Mutating a nanobody against a DUF2188 protein

The target is a DUF2188 domain-containing protein from Enterobacterales.

Target sequence: MFNENFLPPDPDNPGWVIAWGVVKSEKWDLAGVYGNQEDANAKAEEMGDDYQVHFGSHKLGTKDFIWND

Starting nanobody, numbered sequentially rather than by an antibody scheme: QVQLQESGGGLVQAGESLRLSCAASGGTSSLKTMGWFRQAPGKEREFVASIFKKDGSTYAMDFVKGRFTISRDNSKNTLYLQMNSLKPEDTAVYYCAAARRGLGTKSAEPFNYWGQGTQVTVSS

A model of the two together, with the target as the first chain:
Amino acid sequence: MFNENFLPPDPDNPGWVIAWGVVKSEKWDLAGVYGNQEDANAKAEEMGDDYQVHFGSHKLGTKDFIWND
Amino acid sequence: QVQLQESGGGLVQAGESLRLSCAASGGTSSLKTMGWFRQAPGKEREFVASIFKKDGSTYAMDFVKGRFTISRDNSKNTLYLQMNSLKPEDTAVYYCAAARRGLGTKSAEPFNYWGQGTQVTVSS
Repeated sequence: MFNENFLPPDPDNPGWVIAWGVVKSEKWDLAGVYGNQEDANAKAEEMGDDYQVHFGSHKLGTKDFIWND
Repeated sequence: QVQLQESGGGLVQAGESLRLSCAASGGTSSLKTMGWFRQAPGKEREFVASIFKKDGSTYAMDFVKGRFTISRDNSKNTLYLQMNSLKPEDTAVYYCAAARRGLGTKSAEPFNYWGQGTQVTVSS
């Protein structure tokens, strides 16, 4: 699983945490969640051009991620 | 307000196809994710598939891959679910749903808007 236990709780969604997510929207995949943008960017470069970084909320114990933009 | 209206459900035989439609109206420019859920009698509502408005990327459950295709007509604000090779276990009420956020989730709770549902019945 992701190293998600130290991420700040999302006050609007119990059981979710605020994170930078590395996501592939085509055939959905969540490659990682991070507490800062630099780490997420590094992971996205590792995963390739199909992955993008979004700031949003992640449901603990899952591969779920939601974002505003 | 955003309103969603499903159509295209009905009674079909196993192995046949149906195409569901969901017409979206009222404030639809704010929507980022649309999708389909289904609920069979006595079961929990189940995620089927979703599509991102921005780039048309899709997220679908493995149990429907190869048989169901989600798509969207950008010019008409209409969501489709093409259902091929239908089986009796696909019998359910199918719901159209939409959200103002990008949703990579099987959960129903982040979806803001829901249609009233359309019945799909597949007989053997």

All the structures and binding effects described here are predicted by computation, and none has been measured.

The L103R variant, in CDR3, is dropped: it is predicted to bind worse than the starting design, our initial baseline. Neither has a reliable position on the target, so contacts cannot explain the difference.

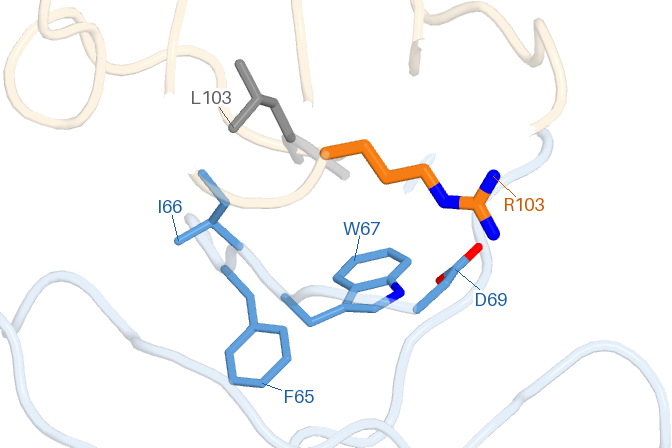
L103R near target Phe65, Ile66 and Trp67, with the old side chain gray, the new one orange and target residues blue. Throughout, dashed lines are the polar contacts of just the one model drawn; the description keeps to bonds found in a majority of the models.

The Y59V mutation, in CDR2, is expected to leave the nanobody less able to bind. It removes an aromatic ring, but with no dependable complex before or after, the cause is unclear.

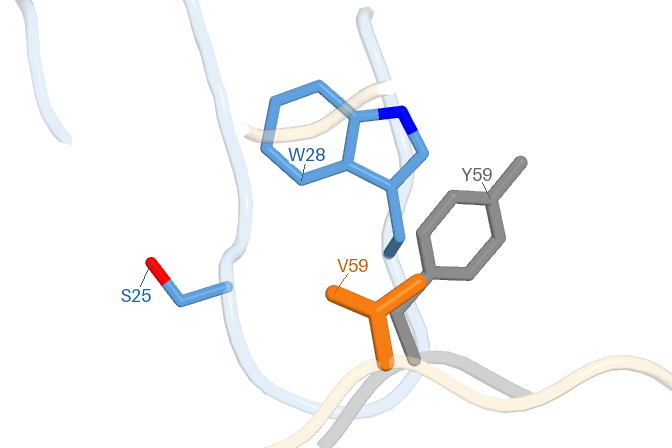
Y59V with target Ser25 and Trp28.

With G104M, in CDR3, predicted binding gets far better. A well-defined complex now appears, in which Met104 lies against target Val23, Trp28, Asp29, Leu30 and Phe65 and forms a backbone-to-backbone hydrogen bond with Phe65. Methionine probably anchors the loop by filling a largely hydrophobic site that glycine cannot reach. This candidate becomes the baseline.

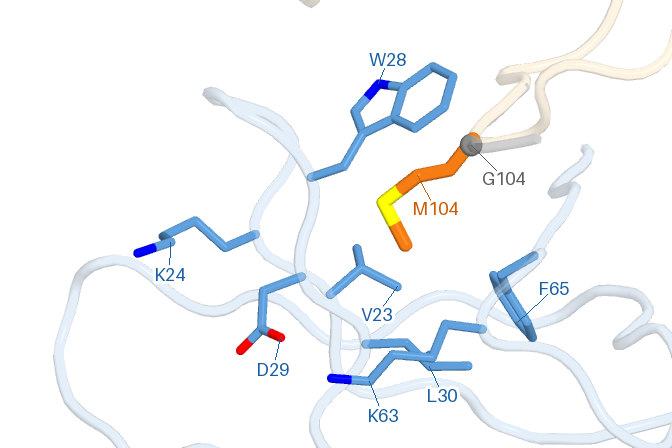
G104M among target Val23, Trp28, Asp29, Leu30 and Phe65.

The L103H variant is set aside, as it is predicted to bind far worse. Leu103 rests on target Ile66, whereas histidine leaves the nanobody without a settled placement. A polar ring seems a poor partner for that aliphatic side chain.

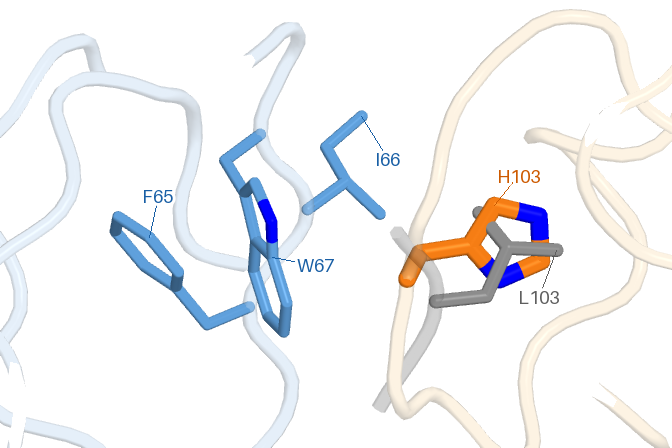
L103H beside target Phe65, Ile66 and Trp67.

The CDR3 pair T105Q and K106R is expected to leave the nanobody much less able to bind. In the baseline, Thr105 touches and hydrogen-bonds to target Asp64, and Lys106 lies against target Trp28. The candidate has no reliable binding mode. The larger side chains may crowd the loop, but neither can be blamed alone.

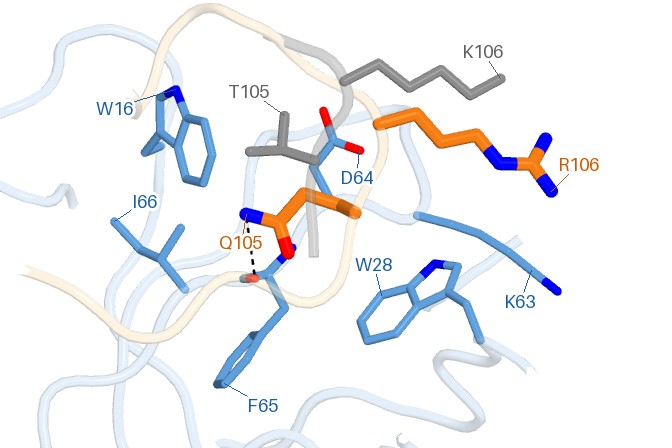
T105Q and K106R with target Trp16, Trp28 and Asp64.

When D55Y in CDR2 is combined with M104I, modelled binding gets far worse. Asp55 had hydrogen-bonded to target Ser25 and Met104 had filled the hydrophobic site; now the whole complex is uncertain. Branched isoleucine may fit less well than flexible methionine, although the bulky tyrosine could also be responsible.

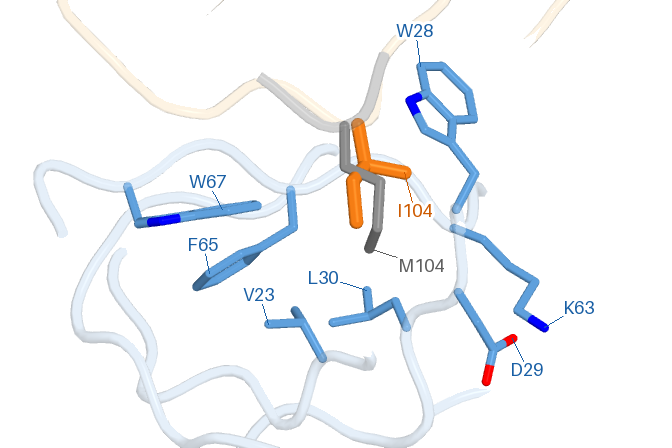
M104I among target Val23, Trp28, Leu30 and Phe65.

The S57T variant, in CDR2, is rejected, with far worse predicted binding. Binder Ser57 contacts target Ser25 and Glu26 and hydrogen-bonds to Ser25. Threonine retains only the Glu26 contact, and binder Asp55 loses its own bond to Ser25. The extra methyl group probably disturbs a close polar fit, and new contacts with target Trp16 and Lys59 do not compensate.

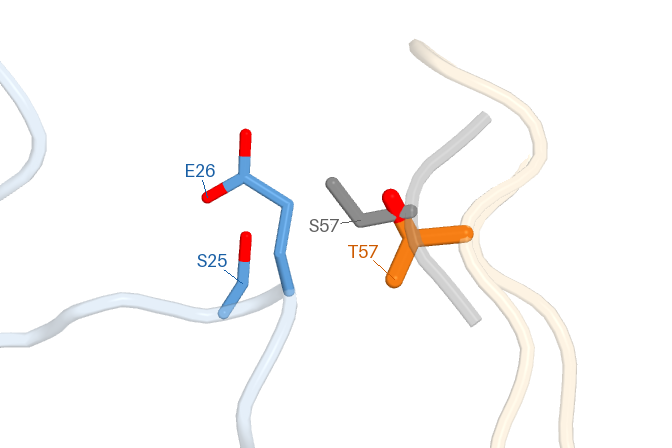
S57T beside target Ser25 and Glu26.

Together, R101K and K106T in CDR3 are expected to leave the nanobody better able to bind, and both are carried forward. Arg101 touched target Ile66 and Asn68, hydrogen-bonding to the latter; Lys101 lies against Trp67 and Asn68 without that bond. Thr106 keeps the contact with target Trp28. These contacts do not clearly explain the gain, and neither mutation is tested alone.

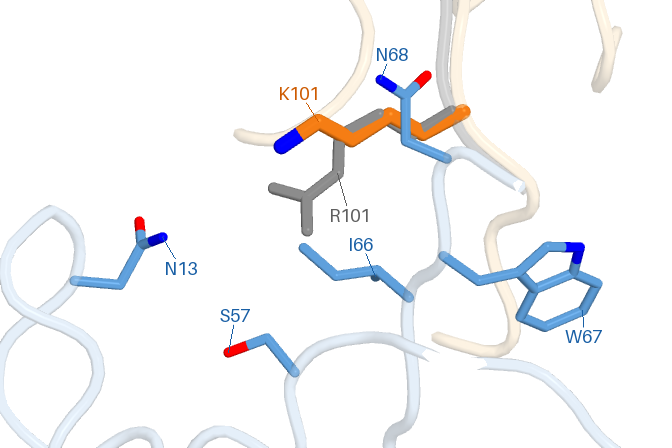
R101K near target Ile66, Trp67 and Asn68.

With F52S and T58R, both in CDR2, computed binding gets far worse. Phe52 had rested on target Ser25 and Trp67, while Thr58 made backbone hydrogen bonds with target Glu26 and Lys27. Neither replacement holds a lasting contact, and binder Ser57 and Tyr59 lose their packing on target Ser25 and Lys27, respectively. The pair appears to loosen much of CDR2.

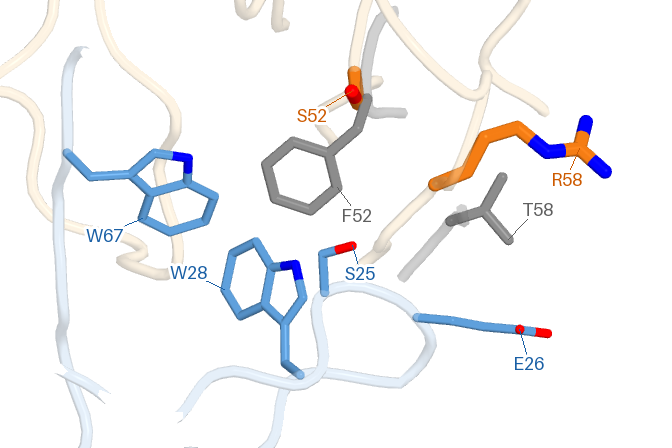
F52S and T58R with target Ser25, Glu26, Trp28 and Trp67.

The M104S variant is discarded: it is predicted to bind far worse. The well-defined complex disappears, presumably because small, polar serine cannot cover target Val23, Trp28, Leu30 and Phe65 as methionine does. This agrees with the poor showing of glycine here.

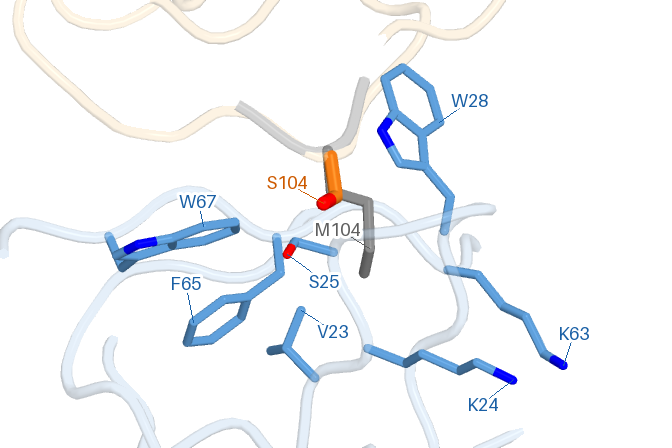
M104S among target Val23, Trp28 and Phe65.

The L103I mutation is expected to leave the nanobody about as able to bind as before. Both isomers lean on target Ile66, which suggests that aliphatic character, missing in arginine and histidine, matters more than exact shape. The baseline retains leucine.

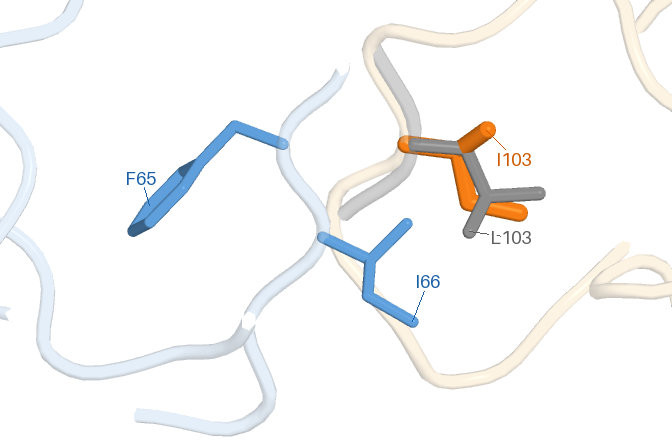
L103I beside target Phe65 and Ile66.

When it comes to F52L, D55S and M104L together, predicted binding gets far worse. Leu52 still reaches target Ser25 but not Trp67, and Ser55 loses the hydrogen bond to Ser25. Binder Ser57 also loses packing there, and Thr58 its backbone bonds. Leu104 keeps target Val23, Trp28 and the bond to Phe65, but trades packing on Asp29, Leu30 and Phe65 for Trp67. Both loops are disturbed, so the cost cannot be assigned to one mutation.

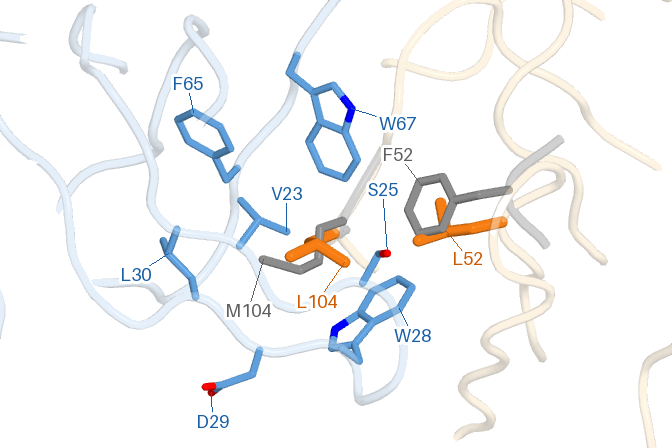
F52L and M104L with target Val23, Ser25, Trp28 and Trp67.

The G102Y variant, in CDR3, is kept, since it is predicted to bind better. Glycine offered only a backbone hydrogen bond with target Trp67. Tyrosine preserves it, lies against Trp67 and Asp69, and hydrogen-bonds to Asp69. Binder Lys32 and Ser107 also gain bonds to target Asn68 and Lys59, respectively. These additions apparently outweigh the loss of the backbone bonds at binder Thr58.

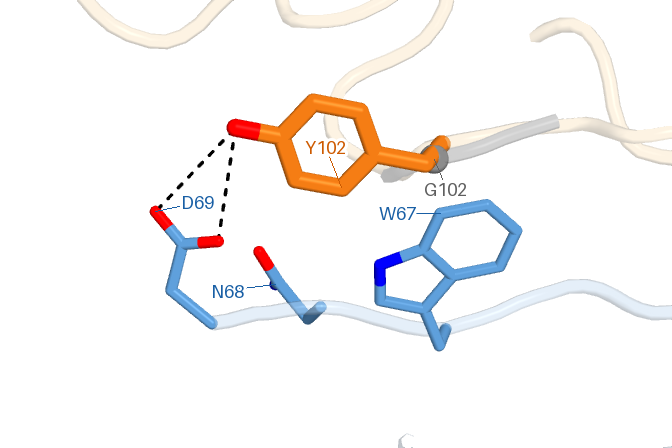
G102Y beside target Trp67, Asn68 and Asp69.

The T58S mutation is expected to leave binding about the same. Where threonine only grazes target Glu26 and Lys27, serine restores the backbone bonds. However, binder Asp55 and Ser107 lose their hydrogen bonds, and Met104 exchanges target Asp29 for Trp67. Gains and losses seem to cancel, and the baseline stands.

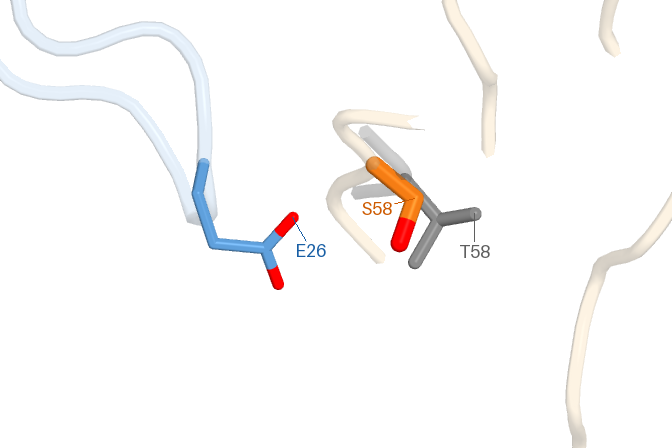
T58S beside target Glu26.

With Y102L and T105D, modelled binding gets far worse. Leu102 holds on to target Trp67 but loses Asp69. Asp105 gains contact with target Trp16, yet replaces a hydrogen bond to target Asp64 with a close approach of two negative charges. Binder Phe47, Asp55 and Tyr59 lose contacts too. Repulsion and the missing tyrosine may both contribute.

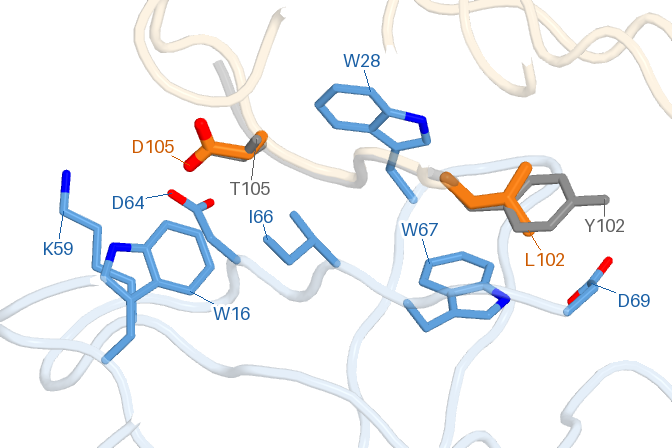
Y102L and T105D with target Trp16, Asp64, Trp67 and Asp69.

The candidate carrying K54S, T58S and S107D becomes the baseline, with better predicted binding. In CDR3, Asp107 turns a hydrogen bond with target Lys59 into a salt bridge, despite lying near target Asp64. In CDR2, Lys54 only brushed target Asp69 and Ser54 makes no lasting contact, while Ser58 regains the backbone bonds. Binder Asp55 loses its bond to target Ser25, and Met104 shifts from target Asp29 and Leu30 to Trp67. Since T58S alone was neutral, the salt bridge is a plausible cause, though K54S may contribute.

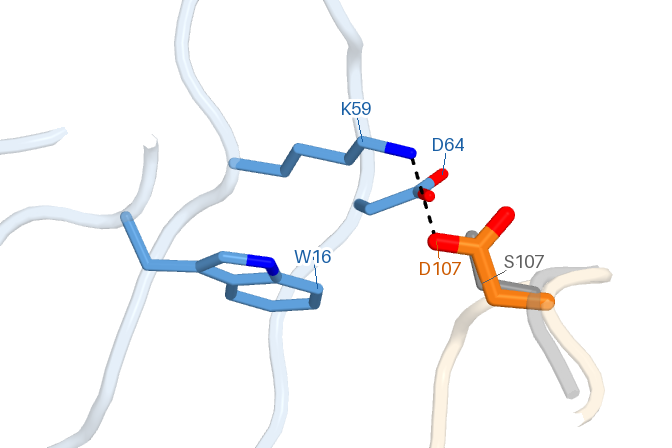
S107D near target Trp16, Lys59 and Asp64.

The reversions S58T and Y102G are expected to leave the nanobody less able to bind, and are not adopted. Thr58 gives up the backbone bonds, Gly102 keeps only its backbone bond with target Trp67, and binder Lys32 releases target Asn68. Renewed hydrogen bonds to target Ser25 and packing of Lys101 on Trp67 fall short, consistent with the earlier benefit of tyrosine alone.

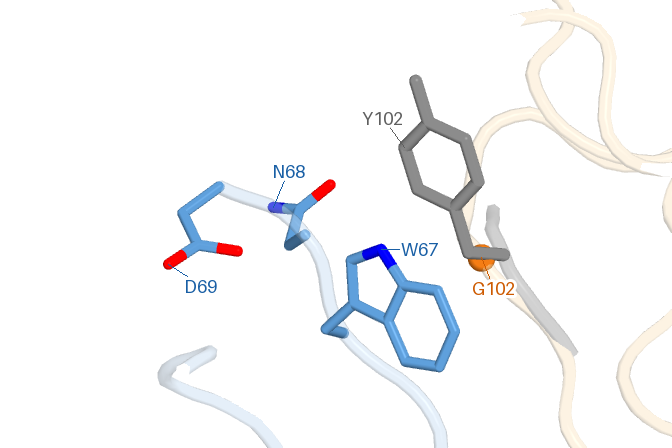
Y102G beside target Trp67, Asn68 and Asp69.

The best design overall carries K54S, T58S, R101K, G102Y, G104M, K106T and S107D. It has a confidently modelled interface and is predicted to bind far better than the starting nanobody.

Final sequence: QVQLQESGGGLVQAGESLRLSCAASGGTSSLKTMGWFRQAPGKEREFVASIFKSDGSSYAMDFVKGRFTISRDNSKNTLYLQMNSLKPEDTAVYYCAAARKYLMTTDAEPFNYWGQGTQVTVSS

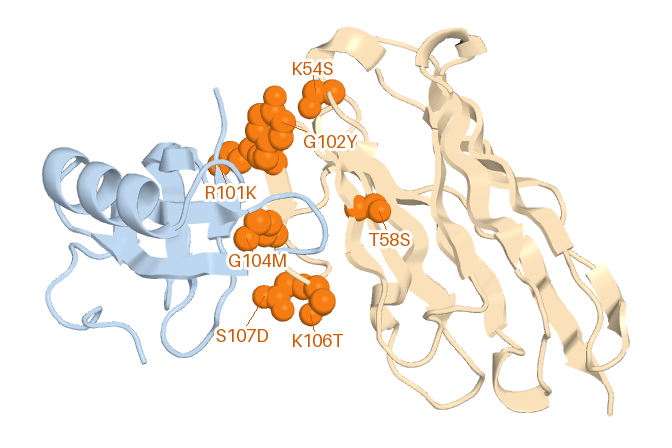
The final complex, with the target pale blue, the nanobody pale orange and side chains that differ from the start as orange spheres.

Against this target, the predictions favor a CDR3 whose backbone pairs with the strand at target Phe65 and Trp67. Its side chains should include a long, hydrophobic methionine at 104 against target Val23 and Trp28, leucine or isoleucine at 103 against Ile66, and tyrosine at 102 reaching Trp67 and Asp69. With less certainty, because they were varied only in combination, the predictions favor binder Lys101, threonines at 105 and 106, and an acidic residue at 107 facing target Lys59.

CDR2 supplies the other side of the modelled interface. It favors a small serine at 57 beside target Ser25 and Glu26 and accepts serine or threonine at 58. The binder's aromatic Phe52 covers target Trp67, while its Tyr59 and framework Phe47 meet target Trp28. The changes to avoid, on these predictions, are a small residue at 104, a polar or charged one at 103 and branching at 57, and probably also removing the rings at 52 and 59 or placing a negative charge at 105 next to target Asp64.